# Binding a patch of acids and hydrophobic side chains on a Streptomyces DsbA family protein

This site on a DsbA family protein from Streptomyces posed a mixed chemical problem. Leucine and isoleucine side chains lay among carboxylates, so a binder had to cover nonpolar surface while leaving the nearby charges solvated or paired. All structures and outcomes described here came from computational prediction, without experimental testing.

Target sequence: MSDTDPARPVLDVWCALQCPDCRTALADLRALRDRFGDALEIRLRHFPLERHRHAHAAAQAAEEALAQGQGWPYAEAVLARTGELAERGELLLVEIARELGLDAEEMDTALIDGRHILIVDADQAEGKAIGVTGTPTYVIGGERLDGGKSQEGLRARIEEIAARLLDGRS

Starting minibinder, 82 residues: SRRFTPAEVERIKPRLRRRLISFLPEEDVEEILRNLERTGNAQEAQAPVIARLKGKERKRLERLAENFEGLAERILAFLDAQ

This is the structural model for those sequences.
């Protein structure tokens, strides 16, 4: 398998994990996963906003959770509690890891040693380079779809693009 | 311990701020960054702030301070590869 093959479609979802609009998007992402299963890769891309005090740490925590095998379940759990995140910060991030059965001590260590800072920064830089200005922003099939103001119709458009890309792979 | 040049400090500060702001009040974060600017030294930058903290907050900053120089060096290596 190589990167040059006609590849499985990838939906990149540029999110800030302290962002309520990204929380709203979760229902659509679950519907897309239900419809396309493993045929569509849904990939979390980090775009923490500077005004969100804990968004960068939350992104780092999501990367650690991904390394432990539960990236999206962790990100969903954080997004469900954005108000708590604003008040409790990294204590909440470690608590959520524990609630999900992840290695919470390793999560705390990952936040302390900053092992994921550069991955998050690289995602943010790439997002800026391709024109991401708010969250959520979707990229699939070369098309950027901005969900930060309204998500009406976006799932249907994403489904259309994904189906077209999958039909073209045969 | 390592001393960073003023140019190195300016390059690493934004990422160090992001690390610190997640669990310290903004005023403490800014104090650490100003101390880093003055001394170029990670331990000296954090010592006055650590000295006035208590409990879990102090212990967590102490752990971060043990990793701070290594984090700064990784940030510089990343920036140099750009």
């Amino acid at each position: 398998m190589s990167d040059t093959d006609p590849a499985r479609p990838v939906l990149d979802v540029w999110c800030a994990l302290q962002c309520p609009d990204c929380r709203t998007a979760l229902a659509d992402l679950r519907a897309l996963r239900d419809r396309f299963g493993d045929a569509l890769e849904i990939r979390l891309r980090h775009f923490p906003l500077e005004r969100h005090r804990h968004a960068h740490a939350a992104a780092q925590a999501a990367e650690e959770a991904l390394a432990q095998g539960q990236g999206w379940p962790y990100a969903e759990a954080v997004l469900a509690r954005t108000g708590e995140l604003a008040e409790r910060g990294e204590l909440l991030l470690v608590e959520i890891a524990r609630e999900l059965g992840l290695d919470a001590e390793e999560m705390d260590t990952a936040l302390i040693d900053g092992r994921h800072i550069l991955i998050v920064d690289a995602d943010q830089a790439e997002g800026k380079a391709i024109g991401v200005t708010g969250t959520p922003t979707y990229v699939i099939g070369g098309e950027r779809l901005d969900g930060g103001k309204s998500q009406e119709g976006l799932r249907a458009r994403i489904e259309e693009i994904a189906a077209r890309l999958l039909d073209g792979r045969s | 311990s390592r001393r960073f040049t003023p140019a190195e400090v300016e390059r690493i500060k934004p990422r160090l701020r992001r690390r610190l702001i997640s669990f310290l009040p903004e005023e403490d974060v800014e104090e650490i960054l100003r101390n880093l600017e003055r001394t170029g030294n990670a331990q000296e930058a954090q010592a006055p702030v650590i000295a006035r903290l208590k409990g879990k907050e102090r212990k967590r900053l102490e752990r971060l301070a043990e990793n701070f120089e290594g984090l700064a060096e990784r940030i510089l290596a990343f920036l140099d590869a750009q």

The binder faced the site with helices 1 and 4, meeting the target's hydrophobic Ile112, Ile117 and Leu118 and its acidic Glu90, Asp108 and Asp121. Each round made replacements in the baseline, meaning the best design so far.

## The edges of the hydrophobic patch

Round 1 combined R15E and R74I. Binder Arg15 had formed a salt bridge with target Asp121 and rested against Ile117, while binder Arg74 had hydrogen-bonded to the backbone of target Asp113. Computed binding went down sharply, and the baseline stood. The variant could not be placed reliably on the target. Charge repulsion and a lost hydrogen bond were both plausible causes.

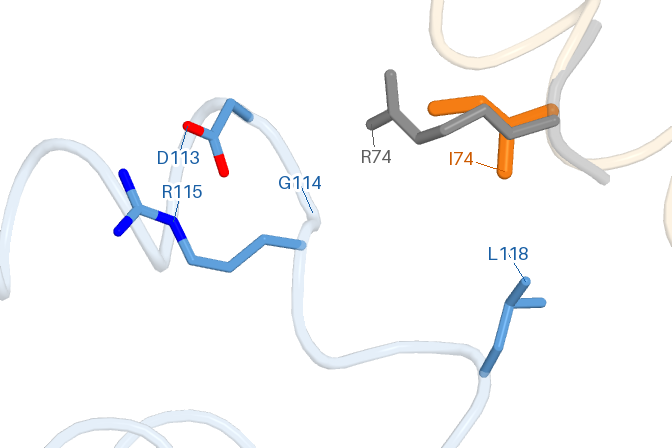
R74I near target Asp113, Gly114, Arg115 and Leu118, with the old side chain gray, the new one orange and target residues blue. In every panel, a dashed line is a polar contact in that particular model; the text counts only contacts that most of the models share.

Round 2 paired E26D with F78Y. Binder Glu26 had lacked a steady partner, and binder Phe78 had lain against target Leu118. Predicted affinity increased, and both replacements entered the baseline. Asp26 formed a salt bridge with target Arg53, while Tyr78 kept the leucine contact. The shorter acid may have held its charge in a better position, although neither replacement was tested alone.

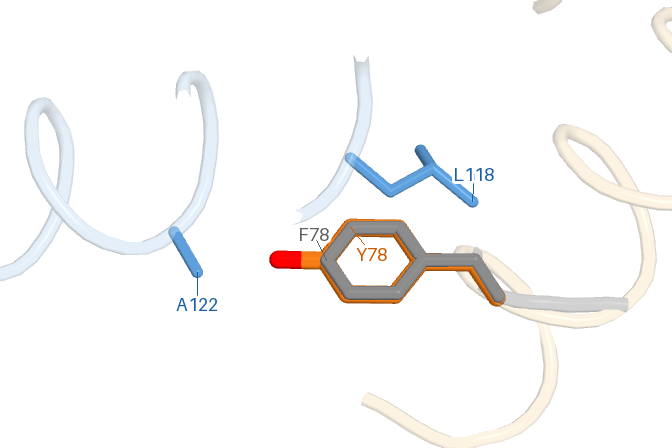
F78Y beside target Leu118 and Ala122.

Round 3 introduced R15Q and N67D. Binder Arg15 had touched target Ile117 and paired with Asp121, and binder Asn67 had leaned on target Asp113. The variant was expected to be a much weaker binder and was dropped. No dependable bound arrangement emerged, perhaps because glutamine removed a favorable charge, aspartate put one acid beside another, or both.

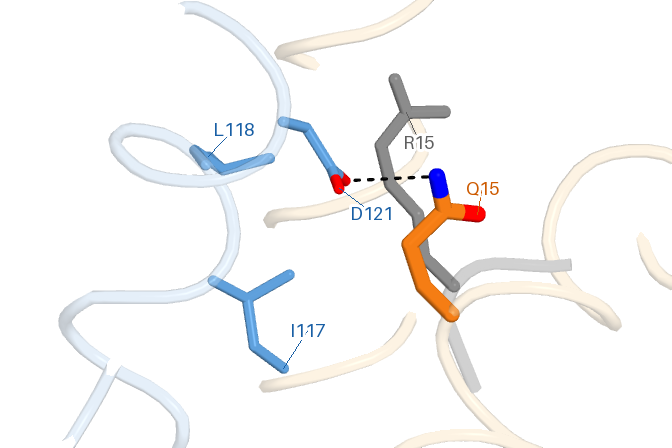
R15Q with target Ile117, Leu118 and Asp121.

## Around target Glu90 and Asp108

In round 4 the replacements were D26M and R60Q. Binder Asp26 had paired with target Arg53, while binder Arg60 had bridged target Glu90 and Asp108 and touched Ile112. Together they were predicted to impair binding severely, and neither was kept. The binder's position became uncertain. Both removed a charged partner, so either could have been responsible.

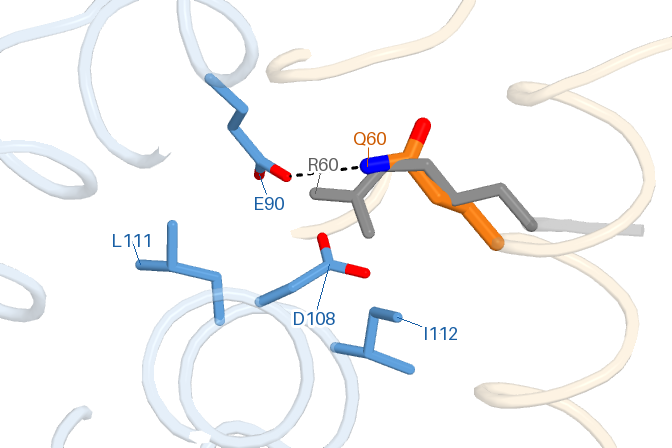
R60Q among target Glu90, Asp108, Leu111 and Ile112.

Round 5 changed that same bridging arginine alone, through R60S. Predicted affinity decreased steeply, leaving the baseline in place. Again there was no trustworthy model of the complex. This round isolated the importance of binder Arg60, probably because serine had neither the charge to attract the target's acids nor the length to cover its Ile112.

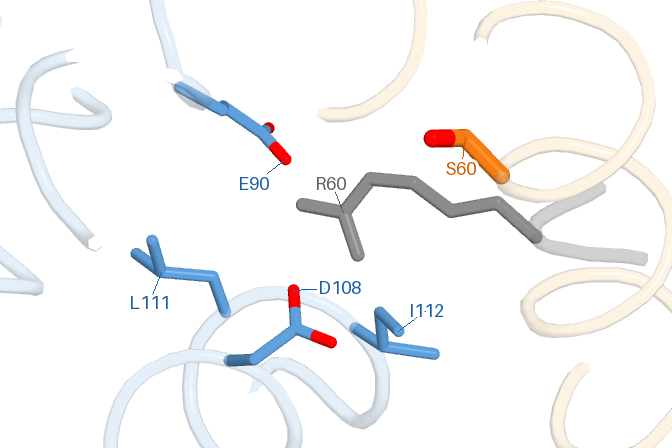
R60S among target Glu90, Asp108, Leu111 and Ile112.

Round 6 joined R19K to R60Q. Like binder Arg60, binder Arg19 had formed a salt bridge with target Glu90; it had also hydrogen-bonded to the backbone of target Leu111 and touched Ile117. The pair was expected to reduce affinity greatly and was discarded. The binding geometry was unresolved. Losing Arg60 could have sufficed, so little was learned about lysine at position 19.

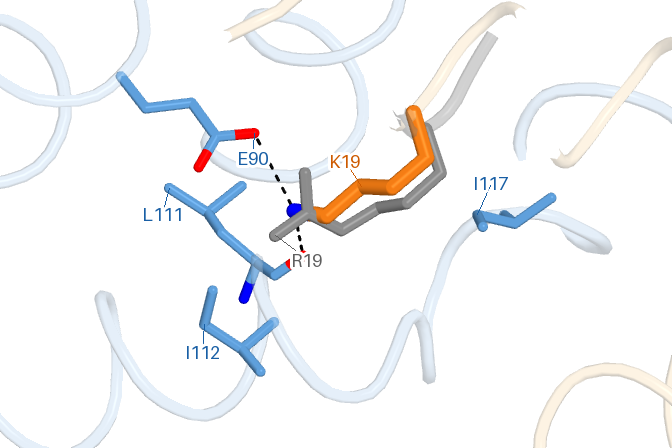
R19K near target Glu90, Leu111, Ile112 and Ile117.

Round 7 tested R19H alone, replacing the arginine that had reached target Glu90, Leu111 and Ile117. Computed binding went up markedly, and His19 joined the baseline. The histidine hydrogen-bonded to the backbone of target Ile112 and nestled against Ile112 and Ile117. Binder Phe23 gained contact with target Leu111 and Ile112, and binder Ile21 settled against target Arg53. Meanwhile, binder Ser22 lost its hydrogen bond and packing with target Glu90, and binder Arg15 left target Ile117. A compact polar ring apparently let helix 1 fit the hydrophobic patch more closely, outweighing the lost salt bridge.

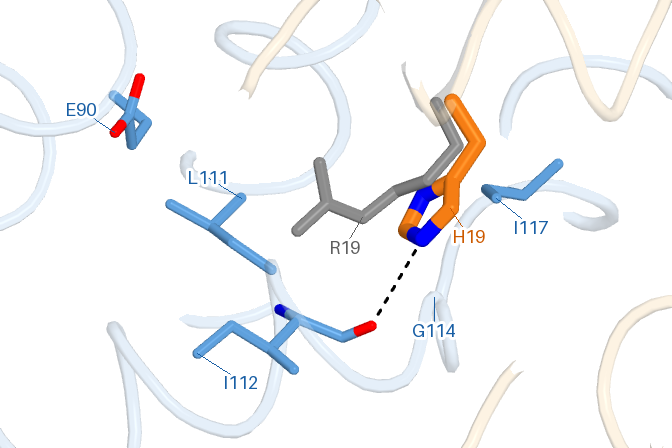
R19H with target Glu90, Leu111, Ile112, Gly114 and Ile117.

## From target Arg53 and His56 to the isoleucines

Round 8 brought I21M and L64I. Binder Ile21 had touched target Arg53 and hydrogen-bonded to it through its own backbone, and binder Leu64 had met target Ile112. This design was expected to be a stronger binder and became the baseline. Both new residues kept the same partners. Flexible methionine or branched isoleucine may have fitted better, but the contacts did not explain the gain.

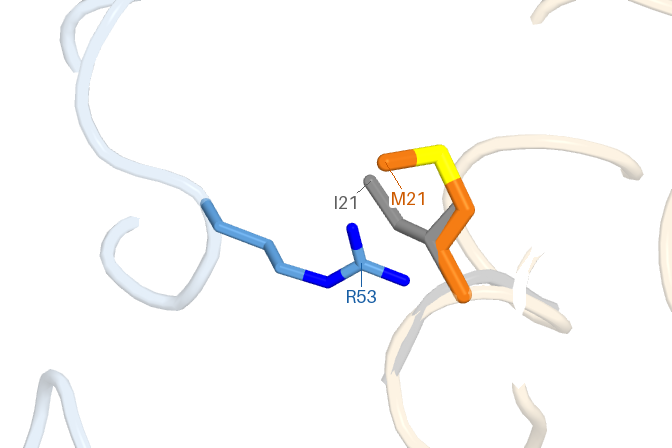
I21M beside target Arg53.

Round 9 combined R18Y with Y78F. Binder Arg18 had lain against target His56, hydrogen-bonded to it and paired with Asp121; binder Tyr78 had covered target Leu118. A large decrease in predicted affinity followed, and the baseline stayed. Tyr18 still touched His56 but made neither polar interaction, and Phe78 still met Leu118. Binder Arg63 also lost its hydrogen bond to target Thr109. The missing polar contacts offered a likely explanation, though Y78F may have contributed.

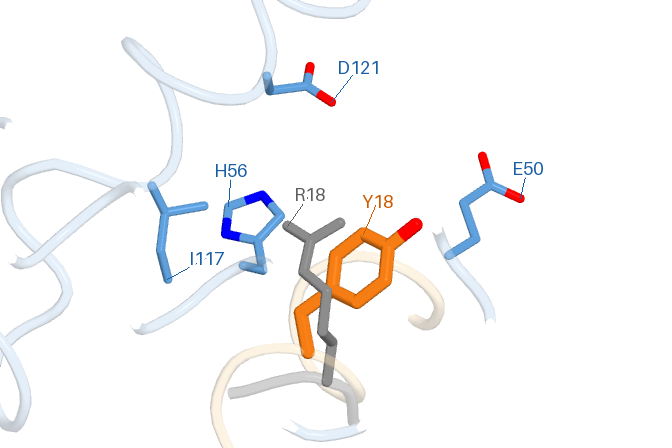
R18Y near target Glu50, His56, Ile117 and Asp121.

Round 10 restored starting residues through H19R and Y78F. Binder His19 had engaged target Ile112 and Ile117, and binder Tyr78 had touched target Leu118. The reversal was predicted to impair binding greatly and was not adopted. Phe78 kept its contact. Arg19 recovered its earlier partners and binder Ser22 again bonded to target His54 and Glu90, but binder Phe23 lost target Glu90 and Leu111. Read alongside round 7, this suggested that arginine's polar network came at the expense of neighboring packing, with the share of Y78F unknown.

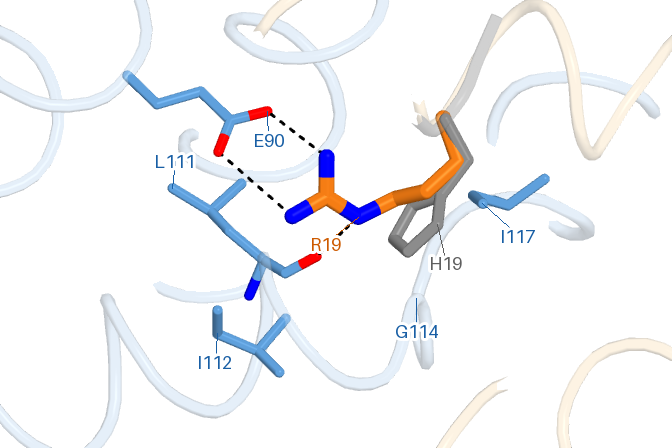
H19R with target Glu90, Leu111, Ile112, Gly114 and Ile117.

## Beside target Asp113 and Asp121

Round 11 made the replacements L71I and R74K. Binder Leu71 had rested on target Ile117, and binder Arg74 had bonded to the backbone of target Asp113. Computed binding was essentially unchanged, so the baseline was retained. Ile71 now met Asp113, while Lys74 only grazed target Asp113, Gly114, Arg115 and Leu118. This edge seemed to tolerate similar chemistry, although opposing effects could have cancelled.

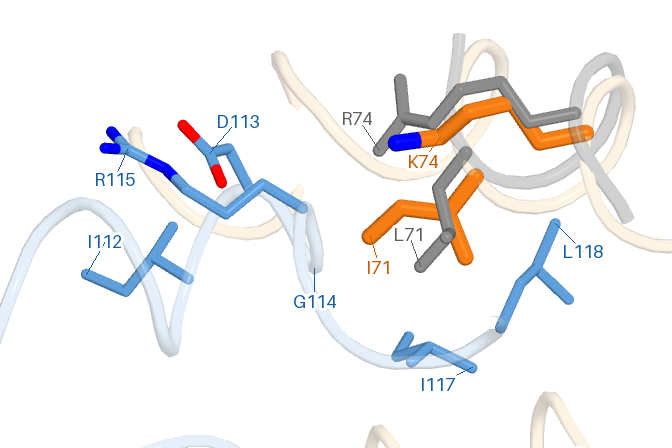
L71I and R74K near target Ile112, Asp113, Gly114, Arg115, Ile117 and Leu118.

Round 12 coupled R15E with S22G. Binder Arg15 had paired with target Asp121, whereas binder Ser22 had only brushed target Ala57 and Glu90. The result was expected to be a weaker binder and was set aside. Glu15 sat close to the like charge of Asp121, and Gly22 made faint contact with target His54 and Glu90. Repulsion was a likely cost, and glycine might also have loosened the helix.

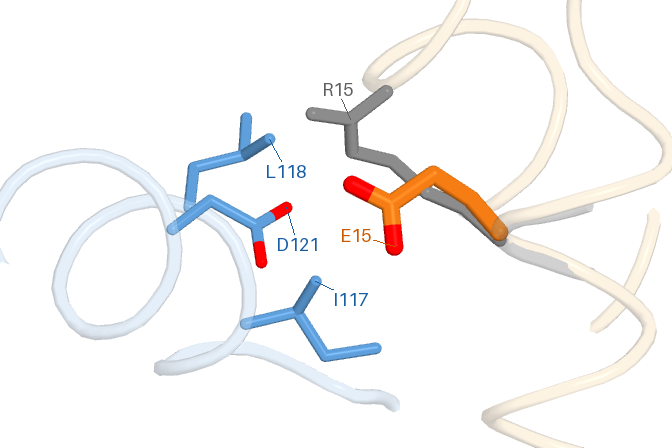
R15E with target Ile117, Leu118 and Asp121.

## Target Ile112 and the surrounding polar rim

Round 13 tried M21I with F23Y. Binder Met21 had contacted target Arg53, and binder Phe23 had fitted against target Glu90, Leu111 and Ile112. Predicted affinity decreased, and neither replacement was carried forward. Ile21 preserved the Arg53 contacts. Tyr23 hydrogen-bonded to the backbones of Leu111 and Ile112 but no longer packed against Leu111, and binder Ile64 lost target Ile112. The new bonds may not have repaid the disturbed packing and the cost of stripping water from a hydroxyl, though M21I could also have mattered.

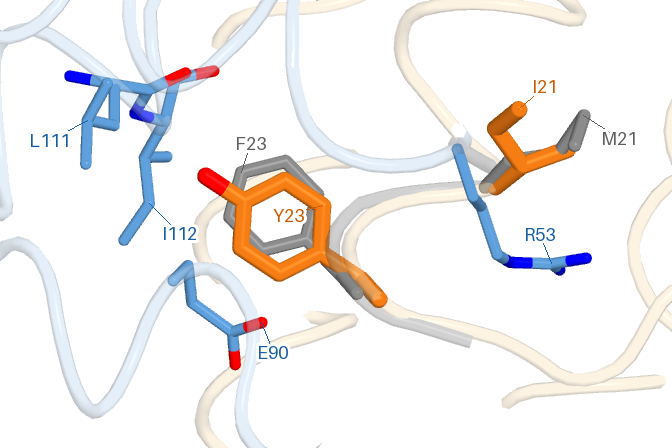
F23Y and M21I with target Arg53, Glu90, Leu111 and Ile112.

In round 14, I64M accompanied R74E. Binder Ile64 had touched target Ile112, and binder Arg74 had donated a hydrogen bond to the backbone of target Asp113. Computed binding went down, so the baseline held. Met64 retained the isoleucine contact, while Glu74 merely skimmed target Leu118. Since round 11 had tolerated losing that hydrogen bond, the likelier causes were negative charge near an acidic surface or a poorer fit of methionine.

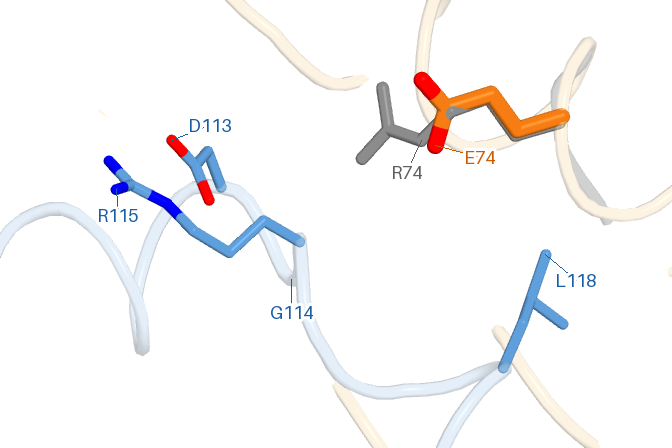
R74E near target Asp113, Gly114, Arg115 and Leu118.

Round 15 used F23W alone, enlarging the binder ring that had lain against target Glu90, Leu111 and Ile112. The replacement was expected to reduce affinity and was not kept. Trp23 held the same partners, but binder Arg60 lost its salt bridge to target Glu90. The larger ring probably disturbed this neighboring charge pair.

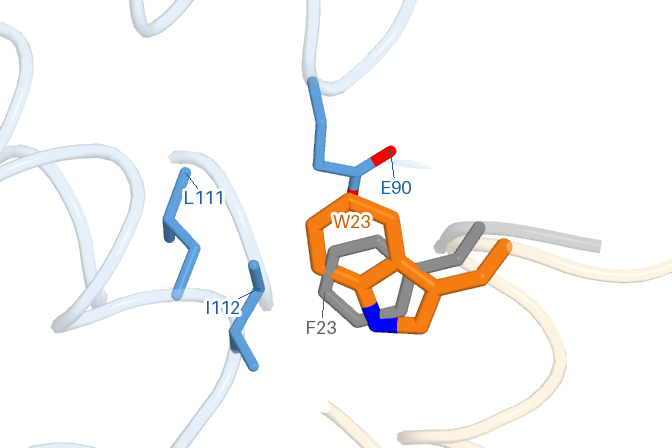
F23W beside target Glu90, Leu111 and Ile112.

Round 16 combined R18E and I64L. Binder Arg18 had engaged target His56 and Asp121, and binder Ile64 had met target Ile112. Predicted affinity decreased sharply, and the baseline remained. Glu18 touched His56 without the former hydrogen bond or salt bridge, while Leu64 still met Ile112. Binder Arg15 gained a hydrogen bond to target His56 and packing against it and Ile117, apparently without compensating. As in round 9, losing Arg18 was the likely cause, but it was not isolated.

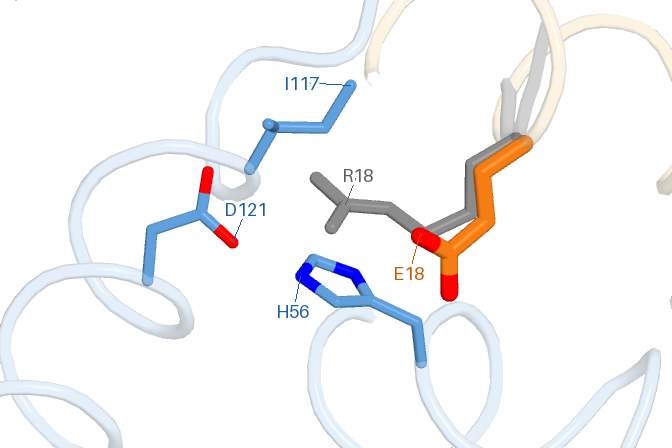
R18E near target His56, Ile117 and Asp121.

## The interface as a whole

The best design was the baseline set in round 8, carrying R19H, I21M, E26D, L64I and F78Y. It was expected to be a much stronger binder than the starting design, and its interface was modelled with confidence.

Final sequence: SRRFTPAEVERIKPRLRRHLMSFLPDEDVEEILRNLERTGNAQEAQAPVIARLKGKERKRLERIAENFEGLAERILAYLDAQ

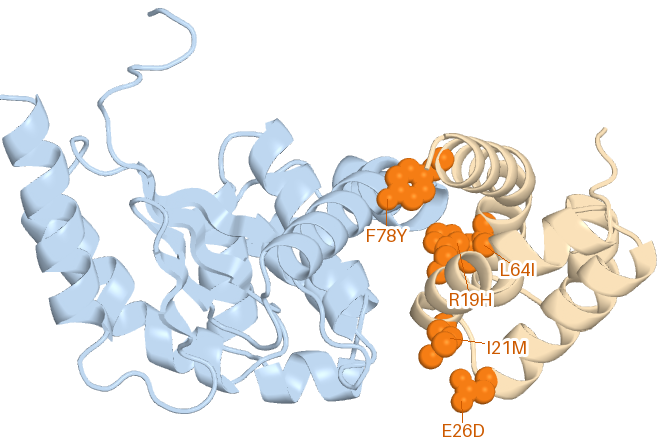
The final complex, with the target pale blue, the binder pale orange and side chains that differ from the start as orange spheres.

The predictions favored a closely fitted center on target Leu111, Ile112 and Ile117. There, binder position 19 did better with histidine than arginine, and position 23 with phenylalanine than tryptophan or, less certainly, tyrosine. Binder Ile64, Leu71 and Tyr78 extended the hydrophobic cover from target Ile112 to Leu118, while binder Met21 and Asp26 met target Arg53. Support for these choices outside positions 19 and 23 came only from paired replacements.

Around that center, the predictions favored long, positive side chains facing the target's acids. The clearest case was binder Arg60 between target Glu90 and Asp108, followed by binder Arg18 and Arg15 at target Asp121. Binder position 74 appeared to accept arginine or lysine. The computed outcomes argued against removing Arg60, placing acids at binder positions 15, 18 or 74, enlarging the ring at 23, or adding polar contacts at the expense of central packing.